A binder for this site on a response regulator receiver protein from Alphaproteobacteria faces mixed chemistry. Oily and aromatic side chains lie close to acids, bases and an amide, so covering the greasy parts risks burying a polar group without a partner. Our binder is a nanobody, with both chains numbered sequentially as shown. Nothing here is measured: the structures are predicted, and every verdict on binding is inferred from them.

Target: MIASPVFPDLSALVIDESLYNSRIVRDMLMRTGIRRVQEAPDGAEGLSVLVEGRPDLIILDWDLGILTGEEVIRLVRDVGTSPAPSTPMILMMAQPRKDRVERAMRLGVNEVIAKPFSPKTLWSRLDEVINRPRPYTRAKGMLTPQPRATPQTALLA

Starting nanobody: QVQLVESGGGLVQPGGSLRLSCAASGFTLSDYGLYWVRQAPGKGPEWLSHMAVDGITIKYTDSVKGRFTISRDNAKNTLYLQMNSLKPDDTAVYYCVAITLREGPIEYWGQGTQVTVSS

Co-folded model of the target and the binder:
């Protein structure tokens, strides 16, 4: 029998200053069959991994020190300088106040997850990114995913 | 019972074409991410193509891009792989795979169908 991952041969990058949370997220990802997970403890190392490793998706903490989560998102989405401006990003956010969530979405994250979260929540957001990708809009040198083209009823079909 | 059944494999000469079918029963294919995977003797699995739930967002690995086409018929609950310009290196067992994570990791595999490309 073939031993196969749950997902295709994907690579993921986790950017989180908390080694503890980073390992928990890595473990949740590996339970899906994703075997190539890189961890970065800050935004600068995360961007270095993006350039060198070209991960298929990024899981990013909003509350990073230097570079901040906002700065990382902006740098990933910049068409002129980023090697992969359409890389899916799932943002982890403590205290997901409306203004913070709206800012993150305008910057171009694909999904937001409130910390703390269960494996089921992360898996659901992964499924959205992988199986229900949104097209991107290019404006002012930035590439951002479009809002959902269909309302909630399309998810029921 | 949930089942994926591949068919359409066989022996073909280099440059030839084959169309693989994968009929699903017990679940709706269009609710899942859909894949074709092949495994040649002594090699690990090679994930060839992905079709997202929308049936439009499609990716191929470089080794088959331009030669293979994934498609889906929702009315027949069937996934297809059209393989053109076949090469000896395409010889493998071909599997269809349906994957979702929405309610937890769920992965369904067919039994596989042999494709042999030989002069």
């Amino acid at each position: 029998m073939i031993a196969s991952p749950v997902f295709p041969d994907l690579s993921a990058l986790v950017i989180d200053e908390s080694l503890y949370n980073s390992r928990i997220v890595r473990d949740m990802l590996m339970r899906t069959g994703i075997r190539r997970v890189q961890e970065a403890p800050d935004g600068a190392e995360g961007l270095s991994v993006l350039v060198e490793g070209r991960p298929d998706l990024i899981i990013l903490d909003w509350d990073l020190g230097i570079l901040t989560g906002e700065e990382v998102i902006r740098l990933v989405r910049d068409v002129g300088t980023s090697p992969a401006p359409s890389t899916p990003m799932i943002l982890m956010m403590a205290q997901p106040r409306k203004d913070r969530v709206e800012r993150a979405m305008r910057l171009g994250v694909n999904e937001v997850i409130a910390k703390p979260f269960s494996p089921k929540t992360l898996w659901s957001r992964l499924d959205e990114v992988i199986n229900r990708p949104r097209p991107y809009t290019r404006a002012k040198g930035m590439l951002t995913p479009q809002p959902r083209a269909t309302p909630q009823t399309a998810l029921l079909a | 019972q949930v089942q994926l059944v591949e068919s359409g494999g066989g022996l073909v000469q280099p440059g030839g074409s084959l169309r693989l079918s994968c009929a699903a029963s017990g679940f709706t294919l269009s609710d899942y991410g859909l894949y074709w995977v092949r495994q040649a003797p002594g090699k690990g699995p090679e994930w060839l193509s992905h079709m997202a739930v929308d049936g439009i967002t499609i990716k191929y690995t470089d080794s088959v891009k331009g030669r293979f086409t994934i498609s889906r018929d929702n009315a027949k609950n069937t996934l297809y792989l059209q393989m053109n310009s076949l090469k000896p290196d395409d010889t493998a067992v071909y599997y269809c795979v349906a994957i979702t994570l929405r309610e937890g990791p769920i992965e369904y595999w067919g039994q596989g169908t042999q494709v042999t490309v030989s002069s």

The nanobody's CDR2 loop meets target I130 through P133, while CDR3 spans target V6, F7, W123 and D127. Each candidate makes substitutions in the current lead, initially this starting design.

## Candidate 1

Q: CDR3's L101 touches target F7, T32, W123, L126 and D127, and G104 grazes W123. What do L101I and G104E do?

A: The pair ranks far worse, with no reliable pose. Branching near the backbone or losing glycine's flexibility could distort the loop.

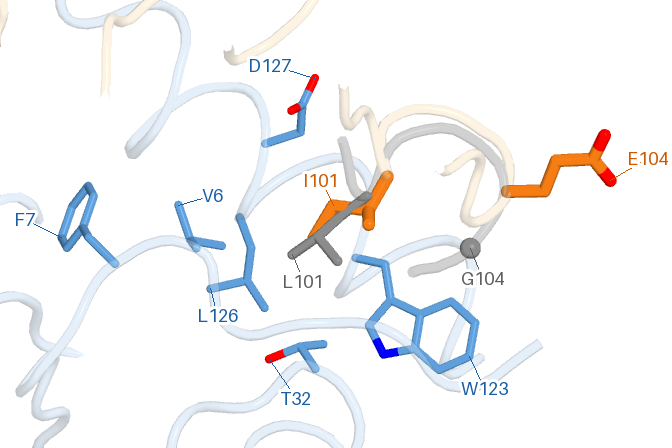
L101I and G104E near target F7, W123 and D127, with old side chains gray, new ones orange and target residues blue. Throughout, dashed lines are the polar contacts of just the one model drawn; some don't hold up in repeat predictions, and the text doesn't count them.

## Candidate 2

Q: L101 also hydrogen-bonds to target D127 through its backbone. How does L101Y fare?

A: It ranks better and becomes the current lead. Tyrosine keeps that bond and lies against target T32, W123, D127 and I130. Nanobody T100 gains a hydrogen bond to D127, and I99 a backbone bond to N131. A ring with a polar tip plausibly suits this mixed surface.

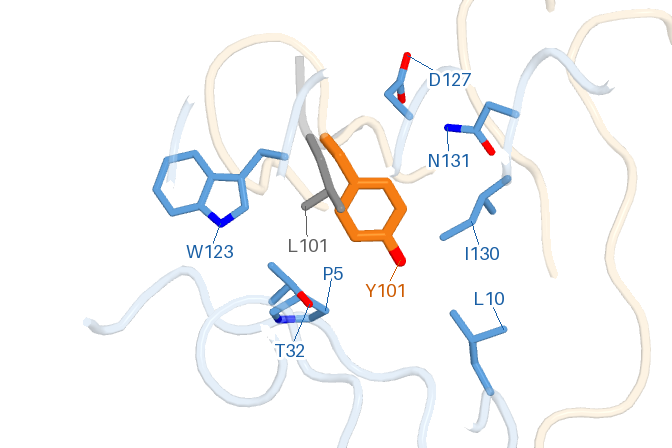
L101Y among target T32, W123, D127 and I130.

## Candidate 3

Q: CDR1's Y35 touches target F7, and CDR2's A52 touches N131 and P133. What about Y35W with A52V?

A: This comes out behind in the prediction. Both keep their partners, but nanobody T57 loses target P133, perhaps displaced by the added bulk.

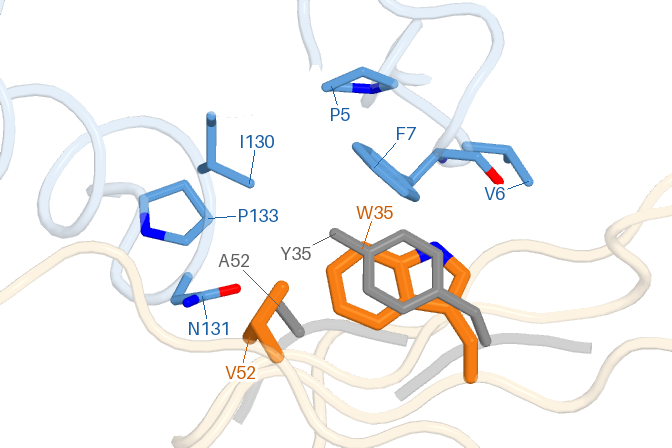
Y35W and A52V beside target F7, N131 and P133.

## Candidate 4

Q: In CDR3, R102 touches target D127 and forms a salt bridge with E128, close to the like-charged R132. E107 contacts target V6 and hydrogen-bonds to its backbone. What follows from R102S and E107N?

A: They are predicted to diminish binding sharply, leaving no dependable pose. These smaller polar groups may not make up for the contacts surrendered.

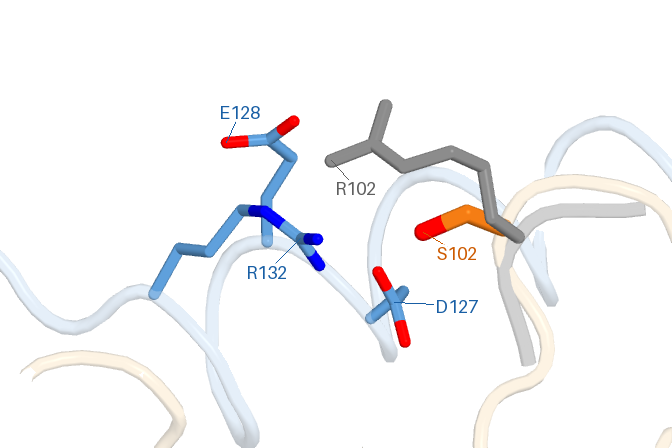
R102S, overlaid on the earlier pose, near target D127, E128 and R132.

## Candidate 5

Q: How do R102H and E107A fare at those same contacts with target D127, E128, R132 and V6?

A: They rank far better, giving a new lead. H102 touches only D127, while A107 settles against target F7. Nanobody P105 gains F7, I99 gains P8, and Y35 moves from F7 to P8. Less repulsion from R132 and better nonpolar packing may both help, though candidate 4 shows that simply removing the charges is not enough.

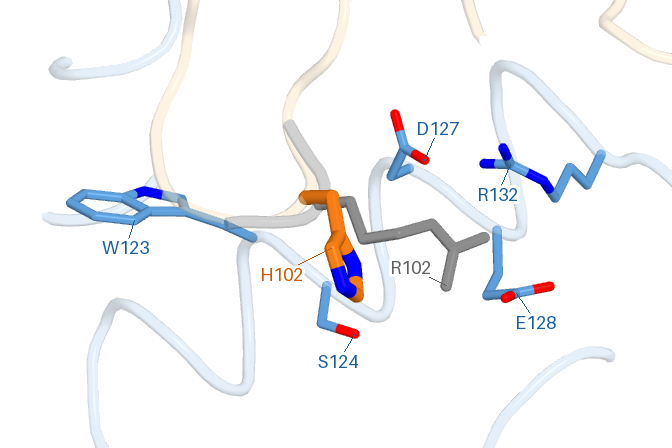
R102H beside target D127, E128 and R132.

## Candidate 6

Q: CDR3's I99 touches target F7 and P8 and bonds to N131 through its backbone, while P105 meets F7, T32 and W123. What happens with I99P and P105N?

A: The candidate falls far behind, without a trustworthy pose. Proline lacks a backbone NH and asparagine is polar, so either could upset this nonpolar contact.

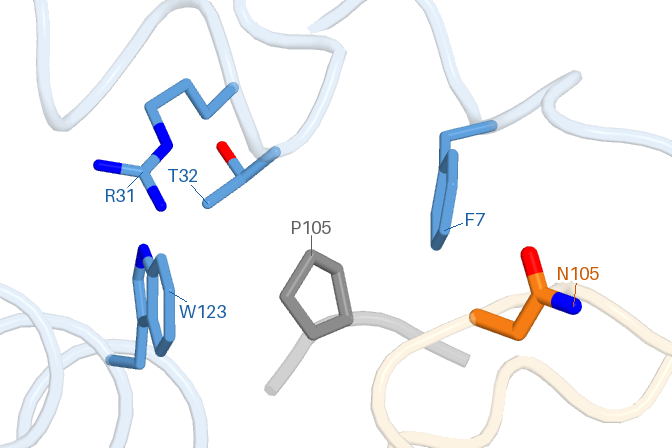
P105N, overlaid on the earlier pose, near target F7, T32 and W123.

## Candidate 7

Q: In this lead, Y101 covers target F7, T32, W123, D127 and I130, and CDR3's E103 brushes K120 and W123. What about Y101N and E103L?

A: Predicted binding drops steeply, and the pose is uncertain. Losing the broad ring is a plausible cause, but E103L could contribute.

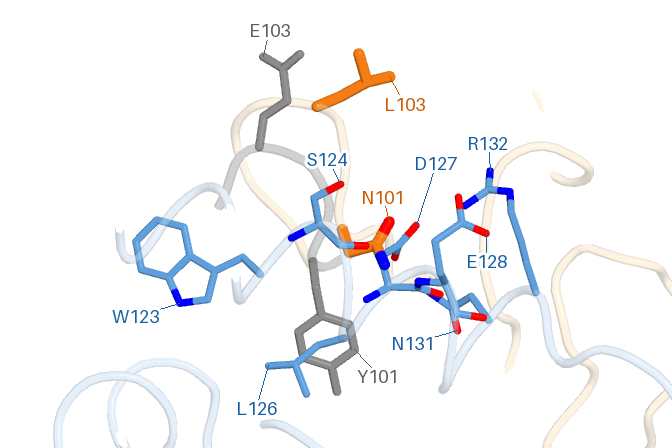
Y101N and E103L, overlaid on the earlier pose, near target W123 and D127.

## Candidate 8

Q: With Y101 on that patch and H102 against target D127, what does reverting through Y101L and H102R do?

A: It ranks far worse. R102 makes salt bridges with target D127 and E128 but again approaches R132. L101 misses T32 and I130, and nanobody T100 loses its bond to D127. The salt bridges apparently cannot offset these costs.

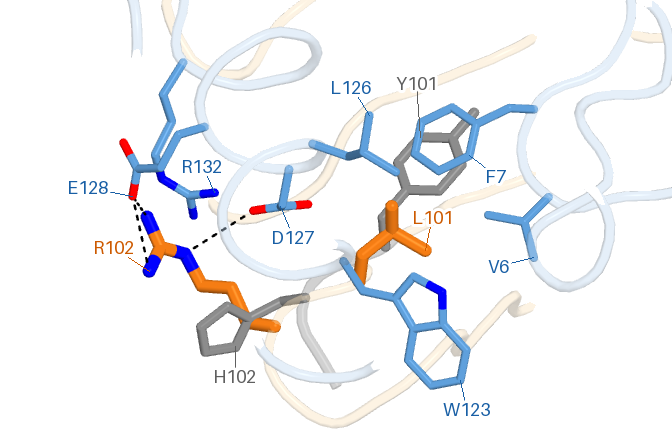
Y101L and H102R among target W123, D127, E128 and R132.

## Candidate 9

Q: CDR2's T57 rests on target P133, and E103 skims K120 and W123. How do T57D and E103W compare?

A: They come out far behind, with no convincing pose. Aspartate may suit a proline neighbor poorly, or tryptophan may crowd CDR3.

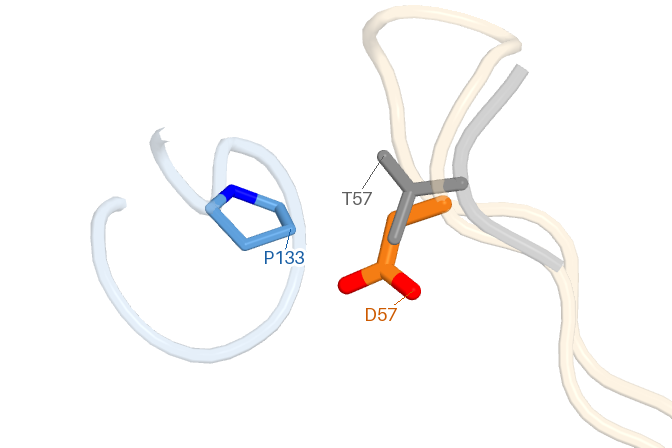
T57D, overlaid on the earlier pose, beside target P133.

## Candidate 10

Q: CDR3's I106 only grazes target F7. What does I106T do?

A: The ranking drops sharply and the pose becomes unreliable. So slight a contact does not explain this; isoleucine might support the loop's own shape.

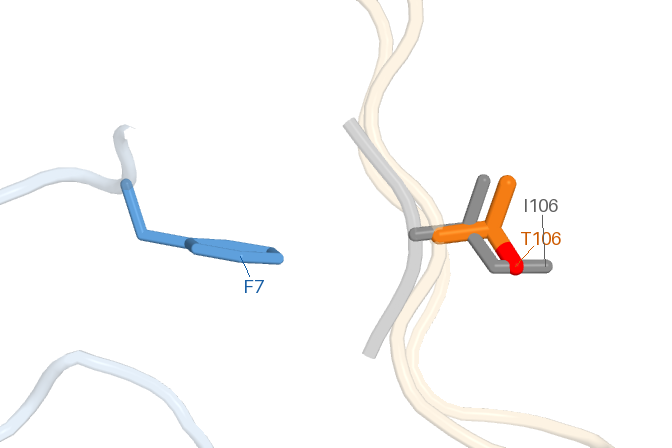
I106T, overlaid on the earlier pose, beside target F7.

## Candidate 11

Q: CDR3's T100 hydrogen-bonds to target D127. What about T100Y?

A: It is predicted to diminish binding greatly. The pose shifts, tyrosine only brushes D127 and N131, and nanobody H50 loses its bond to N131. Threonine's short reach probably places its hydroxyl where tyrosine cannot.

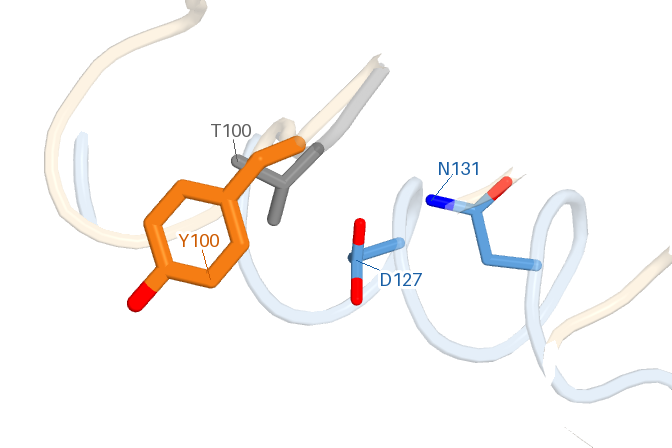
T100Y near target D127 and N131.

## Candidate 12

Q: CDR2's D54 has no steady target partner. What if D54T accompanies T100Y, at the bond to target D127?

A: This also ranks far worse. T54 finds no steady partner, and although nanobody H102 gains target S124, the T100 and H50 bonds disappear again. T100Y alone already produces a large decline.

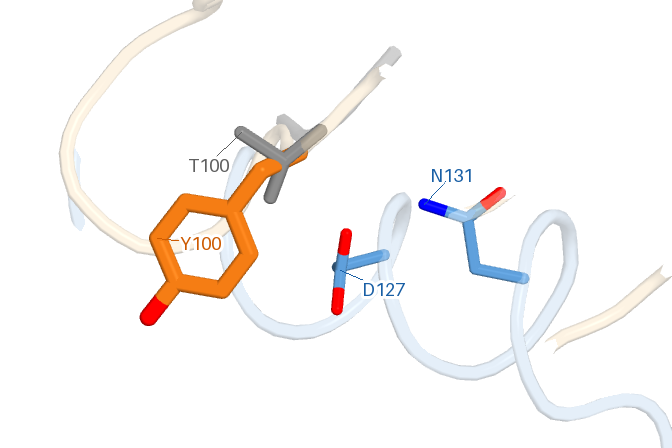
T100Y beside target D127 and N131.

## Candidate 13

Q: CDR2's V53 lies against target N131 and R132, pairing backbones with N131. How does V53E fare?

A: It lands far behind in the prediction, with no reliable pose. Despite the nearby arginine, compact nonpolar packing seems to matter more than opposite charge.

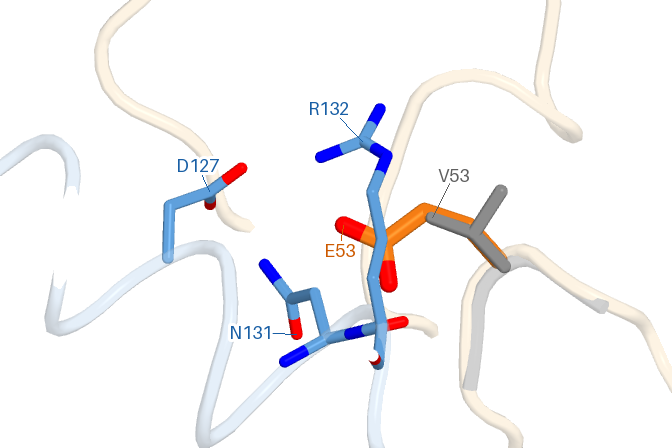
V53E, overlaid on the earlier pose, near target D127, N131 and R132.

## Candidate 14

Q: CDR3's G104 lightly touches target W123. What does G104H change?

A: It ranks far worse. The pose moves, histidine grazes target D78, and nanobody H50 loses I130 and N131. The loop may need glycine's size or flexibility, which would fit candidate 1 too.

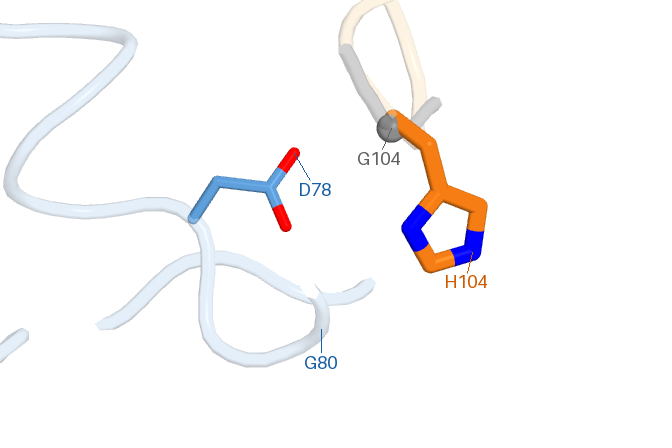
G104H near target D78 and G80, with the old binder overlaid on the new pose.

## Candidate 15

Q: I99 contacts target F7 and P8, with a backbone bond to N131. What about I99V?

A: It is predicted to boost binding and takes the lead. Valine keeps those contacts, while nanobody A107 pairs backbones with target S4 and Y108 reaches A3. Trimming one carbon may let the target's N-terminal segment settle closer.

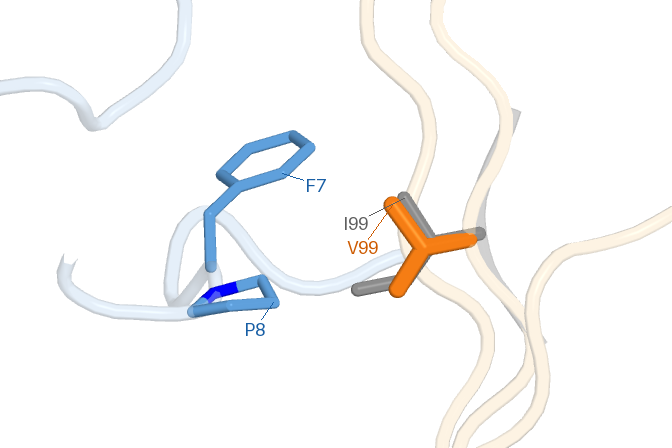
I99V beside target F7 and P8.

## Candidate 16

Q: CDR2's H50 hydrogen-bonds to target N131, and P105 touches F7, T32 and W123. How do H50W and P105A fare?

A: The pair ranks far worse and lacks a credible pose. Tryptophan may disrupt the bond, or alanine may loosen the loop.

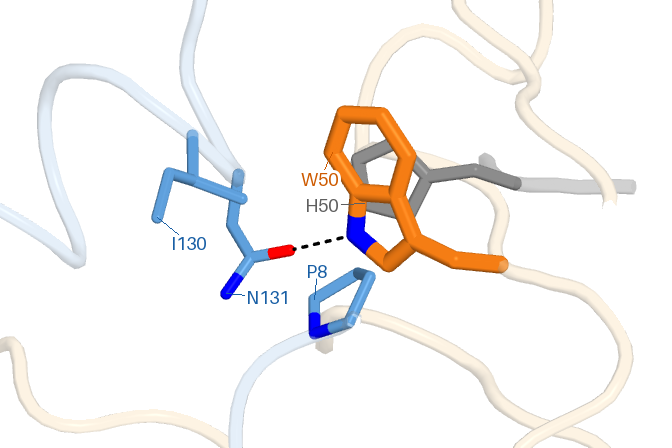
H50W near target P8, I130 and N131.

## Candidate 17

Q: V53 meets target N131 and R132, while Y101 now touches T32, D127 and I130. What do V53D and Y101M do?

A: Predicted binding falls sharply, with no dependable pose. An acid at 53 echoes candidate 13, though losing the ring could also matter.

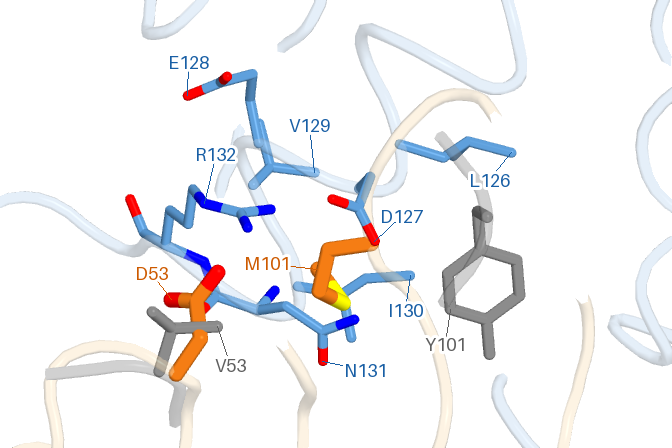
Y101M and V53D, overlaid on the earlier pose, near target D127, I130, N131 and R132.

## What the target wants

The overall best is candidate 15, carrying I99V, L101Y, R102H and E107A. It ranks far better than the start, with a confidently predicted interface.

Final nanobody: QVQLVESGGGLVQPGGSLRLSCAASGFTLSDYGLYWVRQAPGKGPEWLSHMAVDGITIKYTDSVKGRFTISRDNAKNTLYLQMNSLKPDDTAVYYCVAVTYHEGPIAYWGQGTQVTVSS

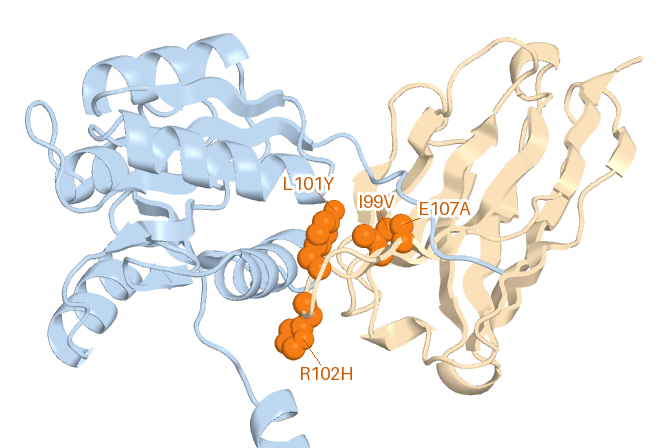
The final complex, target pale blue and binder pale orange, with side chains that differ from the start as orange spheres.

The predictions favor compact nonpolar residues around target F7 and P8, supplied by nanobody V99, P105 and A107. At target D127, they favor a short hydrogen-bonding side chain at nanobody position 100 and a broad aromatic at 101, which also covers T32 and I130. Histidine at 102 is favored together with alanine at 107, though their separate contributions are unresolved. Target N131 anchors nanobody H50 and the backbones of V53 and V99.

In the nanobody, the predictions argue against an acid at 53, a bulky ring at 100, replacing G104 and making I106 polar. Even lightly touching loop residues deserve care, and a nearby opposite charge is no guarantee of better predicted binding.